# Shaping a nanobody against a ChsH2 OB-fold protein

The target is a bacterial ChsH2 C-terminal OB-fold domain-containing protein. Its binding site spans strands rich in aromatic and aliphatic side chains, together with neighbouring helices and loops.

Target sequence: MDNQKLIEMLPPVTDANRAFWEGTLAGELRLQYGDSGRPRYPESPVDPVTLGEDFTWRAASGRATLWSWIVMHQKYFPAFADEIPYLVAFVQLEEGPYLMTTLVDPPEHLECGMPLEVVFERVGEDRAIPKFKVVPA

Starting nanobody: QVQLVESGGGLVRTGGSLRLSCAASGSIFGLNMFKWYRQAPGLQREWIATILPNGKTIYASSVEGRFTGSRENEETVYLYLNNLEPEDTAVYYCEVELFLLFVGYWGQGTQVTVSS

Structure prediction before any mutation:
Amino acid sequence: MDNQKLIEMLPPVTDANRAFWEGTLAGELRLQYGDSGRPRYPESPVDPVTLGEDFTWRAASGRATLWSWIVMHQKYFPAFADEIPYLVAFVQLEEGPYLMTTLVDPPEHLECGMPLEVVFERVGEDRAIPKFKVVPA
Amino acid sequence: QVQLVESGGGLVRTGGSLRLSCAASGSIFGLNMFKWYRQAPGLQREWIATILPNGKTIYASSVEGRFTGSRENEETVYLYLNNLEPEDTAVYYCEVELFLLFVGYWGQGTQVTVSS
């Protein structure tokens, strides 16, 4: 993965997303919680159940399952231009939300429902990317 | 920044059809997936469909066979609502999430009302 190209593509850090990105540097995958008590991703200004605007951030367990994946054969994502084909993984966190990310060192055969755990890859001094690896049985 | 705009909602009779659209009002780059949700008054938001980067669409069991999602391009998707029933009355929302960038955007919703 081309870290410099990825840094250029990342959204700026804002008041709305700061806790998430600080979490990745601290080795935590943080989720937003509103008055409903349900975790959500990505962040939102309102709780969809209560319409409340108050939020807290809590660290997720880092455990997930592989829901689906796509093997990409095109130079569509600049940070992977030299690593085609690359894997687009859809992972479901134990807490419920889905992430669209990639796998580190995937096994030769993937199956829906494989257990995953988060790994954080630094892409410079100021950002880390949550990716997942398959947990051996 | 990027905003999603849903359109195409309205009042229809039972058995009718609608096409909802979700379009970005700014540039979005990279791979993405769009999700469709609906929320009836006083109920929790219900996921109904996910449109993957390659156009494959996954549906909730409550709408499978009646609703069809499609992708026009990286910035616009549709949801075709067929054989509508009064229970389908809700505000319909779209959301988009970007691959490996950990960012997403919500629309403000479009009202669908199905009369008897």
């Amino acid at each position: 993965m081309d870290n410099q190209k990825l840094i250029e593509m990342l959204p700026p850090v804002t008041d709305a997303n700061r806790a998430f990105w600080e979490g990745t540097l601290a080795g935590e995958l943080r989720l937003q919680y509103g008055d409903s008590g349900r975790p959500r991703y990505p962040e939102s200004p309102v709780d969809p159940v209560t319409l409340g605007e108050d939020f807290t951030w809590r660290a997720a367990s880092g455990r997930a399952t592989l829901w689906s994946w796509i093997v990409m054969h095109q130079k569509y994502f600049p940070a992977f231009a030299d690593e085609i084909p690359y894997l687009v993984a859809f992972v479901q966190l134990e807490e419920g939300p889905y992430l669209m990310t990639t796998l580190v060192d995937p096994p030769e055969h993937l199956e829906c429902g494989m257990p995953l755990e988060v790994v954080f890859e630094r892409v410079g001094e100021d950002r880390a990317i949550p990716k997942f690896k398959v947990v051996p049985a | 920044q990027v905003q999603l705009v849903e359109s195409g909602g309205g009042l229809v009779r039972t058995g009718g059809s609608l096409r909802l659209s979700c379009a970005a009002s700014g540039s979005i780059f990279g791979l993405n997936m769009f999700k469709w949700y609906r929320q009836a008054p006083g109920l929790q938001r219900e996921w109904i469909a996910t449109i993957l980067p390659n156009g494959k669409t996954i549906y909730a069991s409550s709408v499978e066979g009646r609703f069809t999602g499609s992708r026009e391009n990286e910035e616009t998707v549709y949801l075709y609502l067929n054989n509508l029933e009064p229970e389908d009355t809700a505000v319909y929302y779209c959301e988009v999430e970007l691959f490996l960038l950990f960012v997403g955007y919500w629309g403000q919703g479009t009202q669908v009302t199905v009369s008897s």

Numbering runs sequentially along each chain rather than following an antibody scheme. All structures and binding outcomes here are computed predictions, with no measured affinities behind them.

Initially, the binder's CDR1 loop meets target M72, Y76 and Y86, while CDR2 lies against target W67, I70 and F90. CDR3 reaches target residues including M9, F20, W21, F77 and F80. Every swap is in the binder, and each mutant is built on and compared with the best design so far.

## 1. F29S and N54D

With F29S and N54D, the nanobody is predicted to bind more tightly, and both swaps are kept. Position 29 has no stable target contact before or after, and position 54 loses a marginal one with target I70. Binder L31 gains target V88, but the contacts do not clearly explain the improvement.

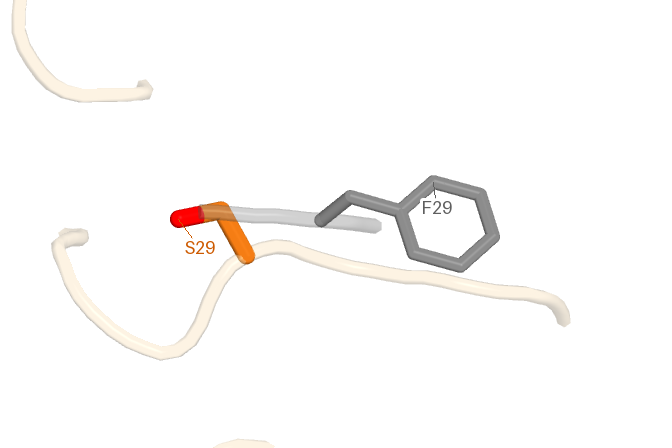
F29S is shown with the old side chain gray and the new one orange; target residues, blue in close-ups, are too distant to appear. Each close-up shows one of several predicted models, with close polar atoms joined by dashes; a bond that most other predictions lack is treated as absent in the text.

## 2. I58V and F99N

Combining I58V with F99N is predicted to be damaging. V58 keeps target W67 and adds Y98. N99 hydrogen-bonds to target E43 and the M100 backbone, but abandons the phenylalanine's contacts with target F77, F80, Y86 and V88, and the binder shifts. Polar bonds probably cannot replace that hydrophobic packing.

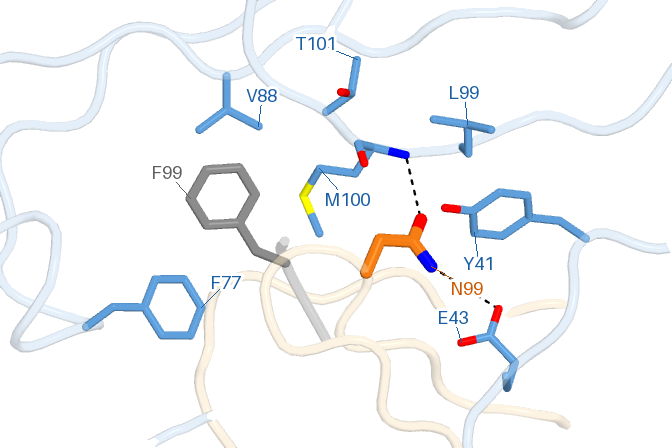
F99N is shown with target residues including E43, F77, V88 and M100.

## 3. P53M and E97Q

P53M with E97Q is predicted to be tolerated, leaving binding about the same, and is not adopted. M53 retains target I70 and F90 and adds M100, while Q97 trades target S44 for glancing contacts. Gains and losses may cancel.

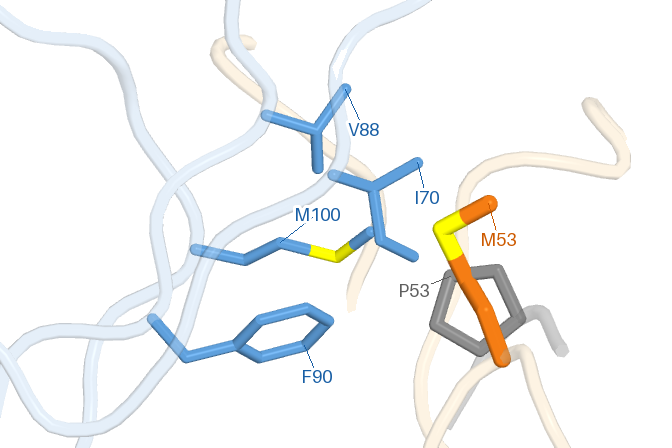
P53M is shown beside target I70, V88, F90 and M100.

## 4. G30P and L52I

G30P and L52I are predicted to be advantageous and join the best design so far. P30 rests against target Y76, where glycine had no lasting partner, and I52 reaches target W67 as well as F90. Either added contact could help, and proline may also stiffen CDR1.

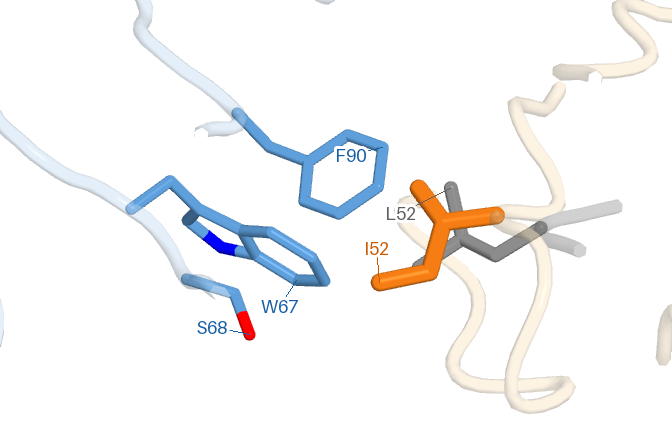
L52I is shown beside target W67, S68 and F90.

## 5. I58Y and F99W

The I58Y, F99W mutant is predicted to bind much more weakly. Y58 keeps target W67 but loses Y98, as does binder K35, which had bonded to its backbone. W99 preserves most of phenylalanine's contacts and hydrogen-bonds to the target T101 backbone. The larger rings may disturb the surrounding fit.

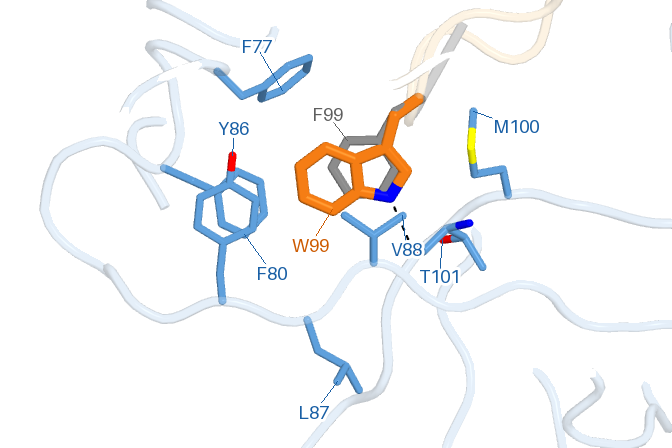
F99W is shown among target residues including F77, F80, Y86 and T101.

## 6. I52L and L101F

Pairing I52L with L101F is predicted to weaken binding. Restoring leucine at 52 gives up target W67. F101 still meets target M9 and L10 but exchanges F77 for P11. Losing either aromatic partner could account for the decline.

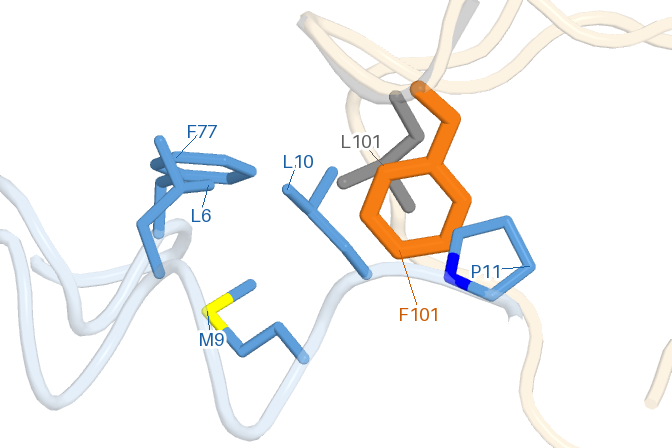
L101F is shown near target L6, M9, L10, P11 and F77.

## 7. L100D and L101R

L100D and L101R together are predicted to be severely damaging. Binder L100 lay against target F77, F80, T101 and I129, whereas aspartate keeps only F77. R101 merely grazes target M9 and P11, losing L10 and F77. This largely nonpolar surface probably offers little compensation for stripping water from charged groups.

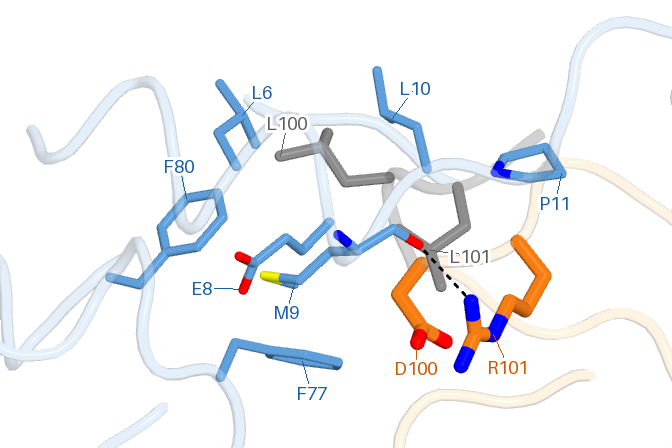
L100D and L101R are shown with target residues including M9, L10, F77 and F80.

## 8. I52V and F99D

With I52V and F99D, predicted binding is far weaker. V52 preserves the contacts with target W67 and F90, making position 99 the likelier cause. Aspartate bonds to the target M100 backbone but leaves the cluster around target F77, F80 and Y86, and the nanobody repositions, much as with asparagine.

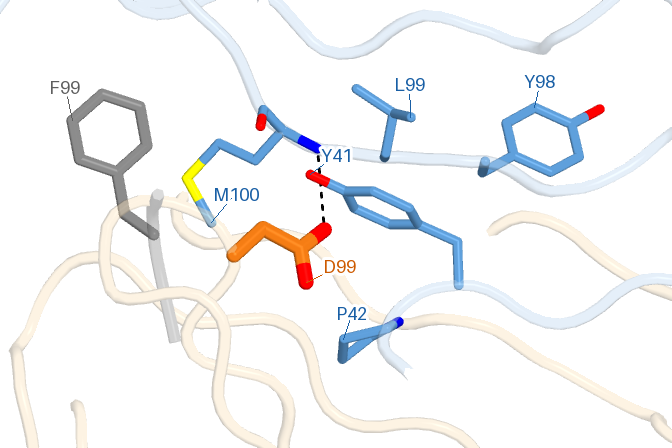
F99D is shown near target Y41, L99 and M100, with the old binder laid onto the new pose.

## 9. I52A and F102L

I52A with F102L is predicted to be strongly damaging. A52 no longer reaches target F90, and L102 keeps target F20, W21 and Y41 but loses P130. Both side chains shrink, plausibly leaving separate hydrophobic patches underfilled.

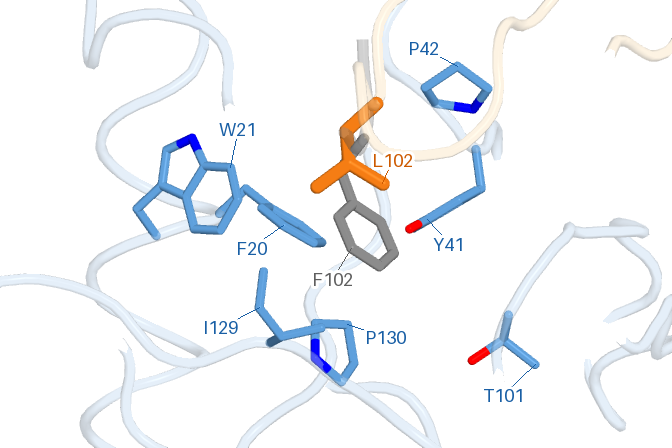
F102L is shown among target residues including F20, W21, Y41 and P130.

## 10. K56R and G104S

The K56R, G104S mutant is predicted to bind more tightly and becomes the best design so far. Like lysine, R56 lies against target W67, but it also hydrogen-bonds to target S68. S104 bonds to target S44, where glycine only brushed target P42. Both swaps add polar bonds without replacing a hydrophobic side chain, and either may contribute.

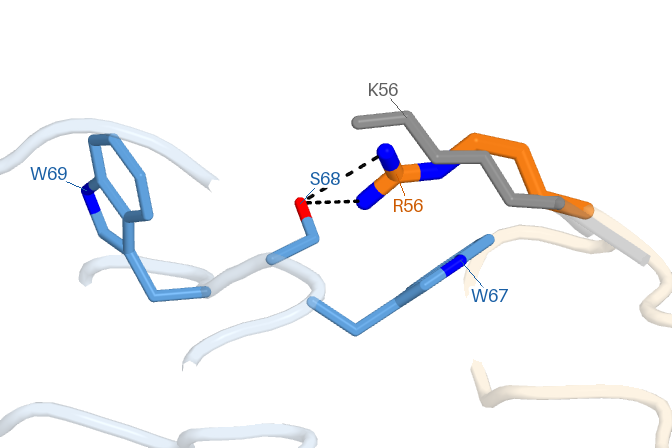
K56R is shown beside target W67, S68 and W69.

## 11. R56Q and L101F

R56Q plus L101F is predicted to be damaging. Glutamine stays against target W67 but lacks the bond to S68, and F101 again trades target F77 for P11. Binder S104 also loses its bond to target S44, so several losses may share responsibility.

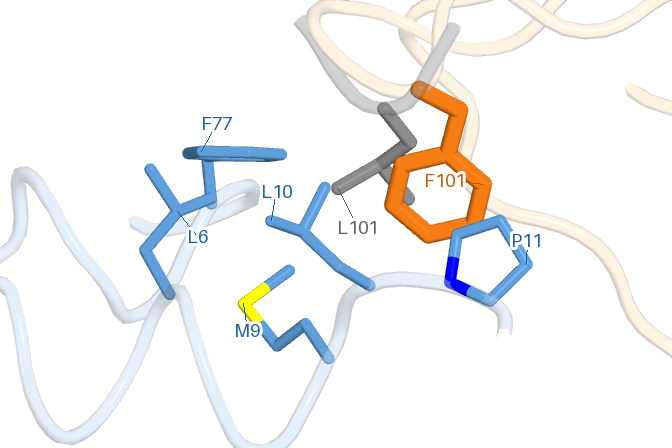
L101F is shown alongside target L6, M9, L10, P11 and F77.

## 12. R56H and L98I

Carrying R56H and L98I, the nanobody is predicted to bind far more weakly. The shorter H56 loses the bond to target S68 and scarcely reaches W67. Binder position 98 only skims target M100 either way. This points toward position 56, although isoleucine could also alter the shape of CDR3.

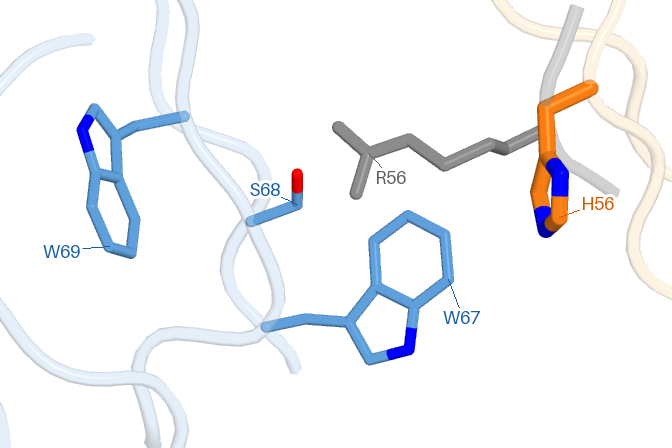
R56H is shown beside target W67, S68 and W69.

## 13. P30S and N32S

P30S and N32S are predicted to weaken binding. Position 30 moves from target Y76 to F77, and neighbouring binder L31 loses target Y86. Position 32 remains in faint contact with target M100. Proline may have been holding CDR1 in a useful conformation.

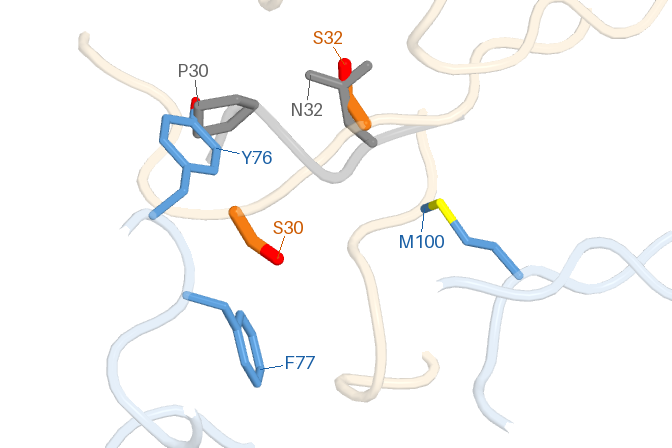
P30S and N32S are shown with target Y76, F77 and M100, the old binder overlaid on the new pose.

## 14. E97T and F102L

The pair E97T and F102L is predicted to be damaging. Position 97 hardly engages target M100 with either side chain. L102 keeps target F20 but leaves W21, I129 and P130 for P45, V46 and a backbone hydrogen bond to S44. Leucine appears to fill the ring's site less well.

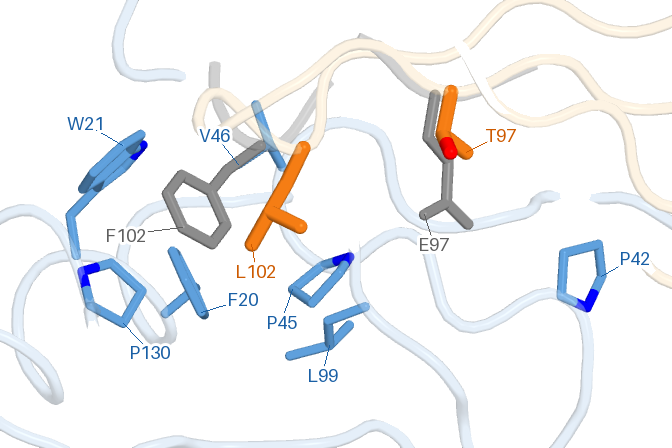
F102L and E97T are shown with target residues including F20, W21, V46 and P130.

## 15. L101F and F102Y

The L101F, F102Y mutant is predicted to bind much more weakly. F101 loses target L10 and F77. Y102 hydrogen-bonds to target T101 and the P130 backbone but loses I129. The new bonds apparently fail to repay the lost packing or the cost of burying a hydroxyl.

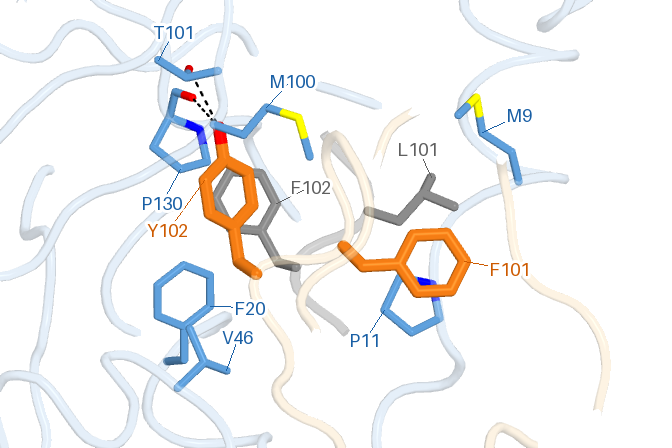
F102Y and L101F are shown with target residues including M9, F20, T101 and P130.

## 16. F99Y and S104R

F99Y with S104R is predicted to be highly damaging. Y99 bonds to the target L87 backbone but loses Y86 and T102. R104 replaces the bond to target S44 with bonds to the P42 and E43 backbones. Binder K35 and Y37 lose contacts too, suggesting that the added bulk unsettles the wider interface.

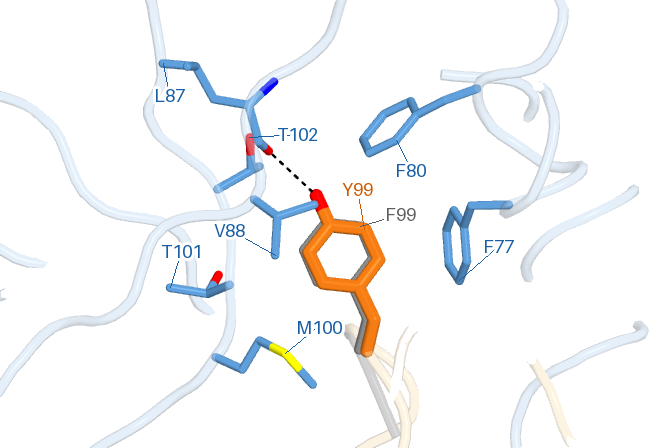
F99Y is shown among target residues including F77, F80, L87 and V88.

## 17. L31M and I52P

With L31M and I52P, binding is predicted to be far weaker. M31 retains target M72, Y76 and V88 but loses Y86. P52 still meets target F90, so direct contacts explain little of so large a drop. Proline may distort the backbone entering CDR2.

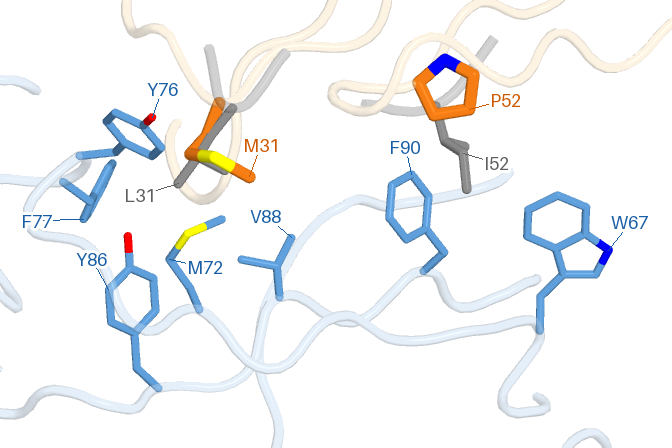
L31M and I52P are shown with target residues including M72, Y76, Y86 and F90.

## What this target wants from a binder

The best design overall is mutant 10, which carries F29S, G30P, L52I, N54D, K56R and G104S. It is predicted to bind far more tightly than the starting nanobody, and its interface is modelled with confidence.

Final sequence: QVQLVESGGGLVRTGGSLRLSCAASGSISPLNMFKWYRQAPGLQREWIATIIPDGRTIYASSVEGRFTGSRENEETVYLYLNNLEPEDTAVYYCEVELFLLFVSYWGQGTQVTVSS

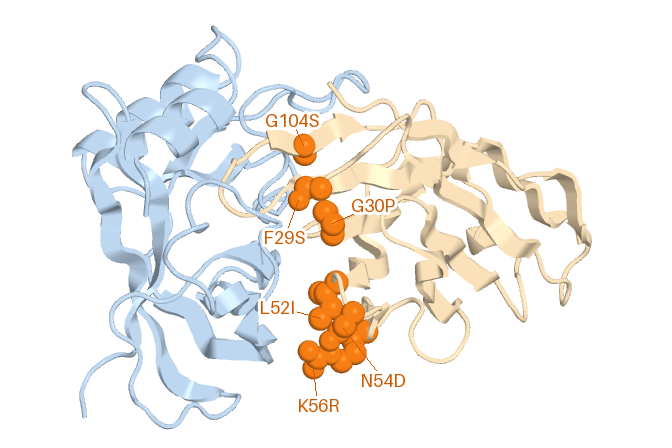
The final complex is shown with the target pale blue, the binder pale orange and the changed side chains as orange spheres.

The predictions favor a hydrophobic CDR3. Binder F99 sits among target F77, F80, Y86 and V88, the leucines at 100 and 101 share target F77, and binder F102 meets target F20, W21, I129 and P130. Nonpolar support comes from binder P30 and L31 near target Y76, binder I52 against target F90, and binder I58 against target W67 and Y98.

Around this core, the predictions favor a long arginine at 56 and a small serine at 104, bonding to target S68 and S44 respectively. They disfavor charged or polar replacements at binder 99–102, resizing those side chains, and alanine or proline at 52. Because the swaps came in pairs, these single-position preferences are inferences. Overall, the predictions favor new hydrogen bonds only where the hydrophobic core keeps its fit.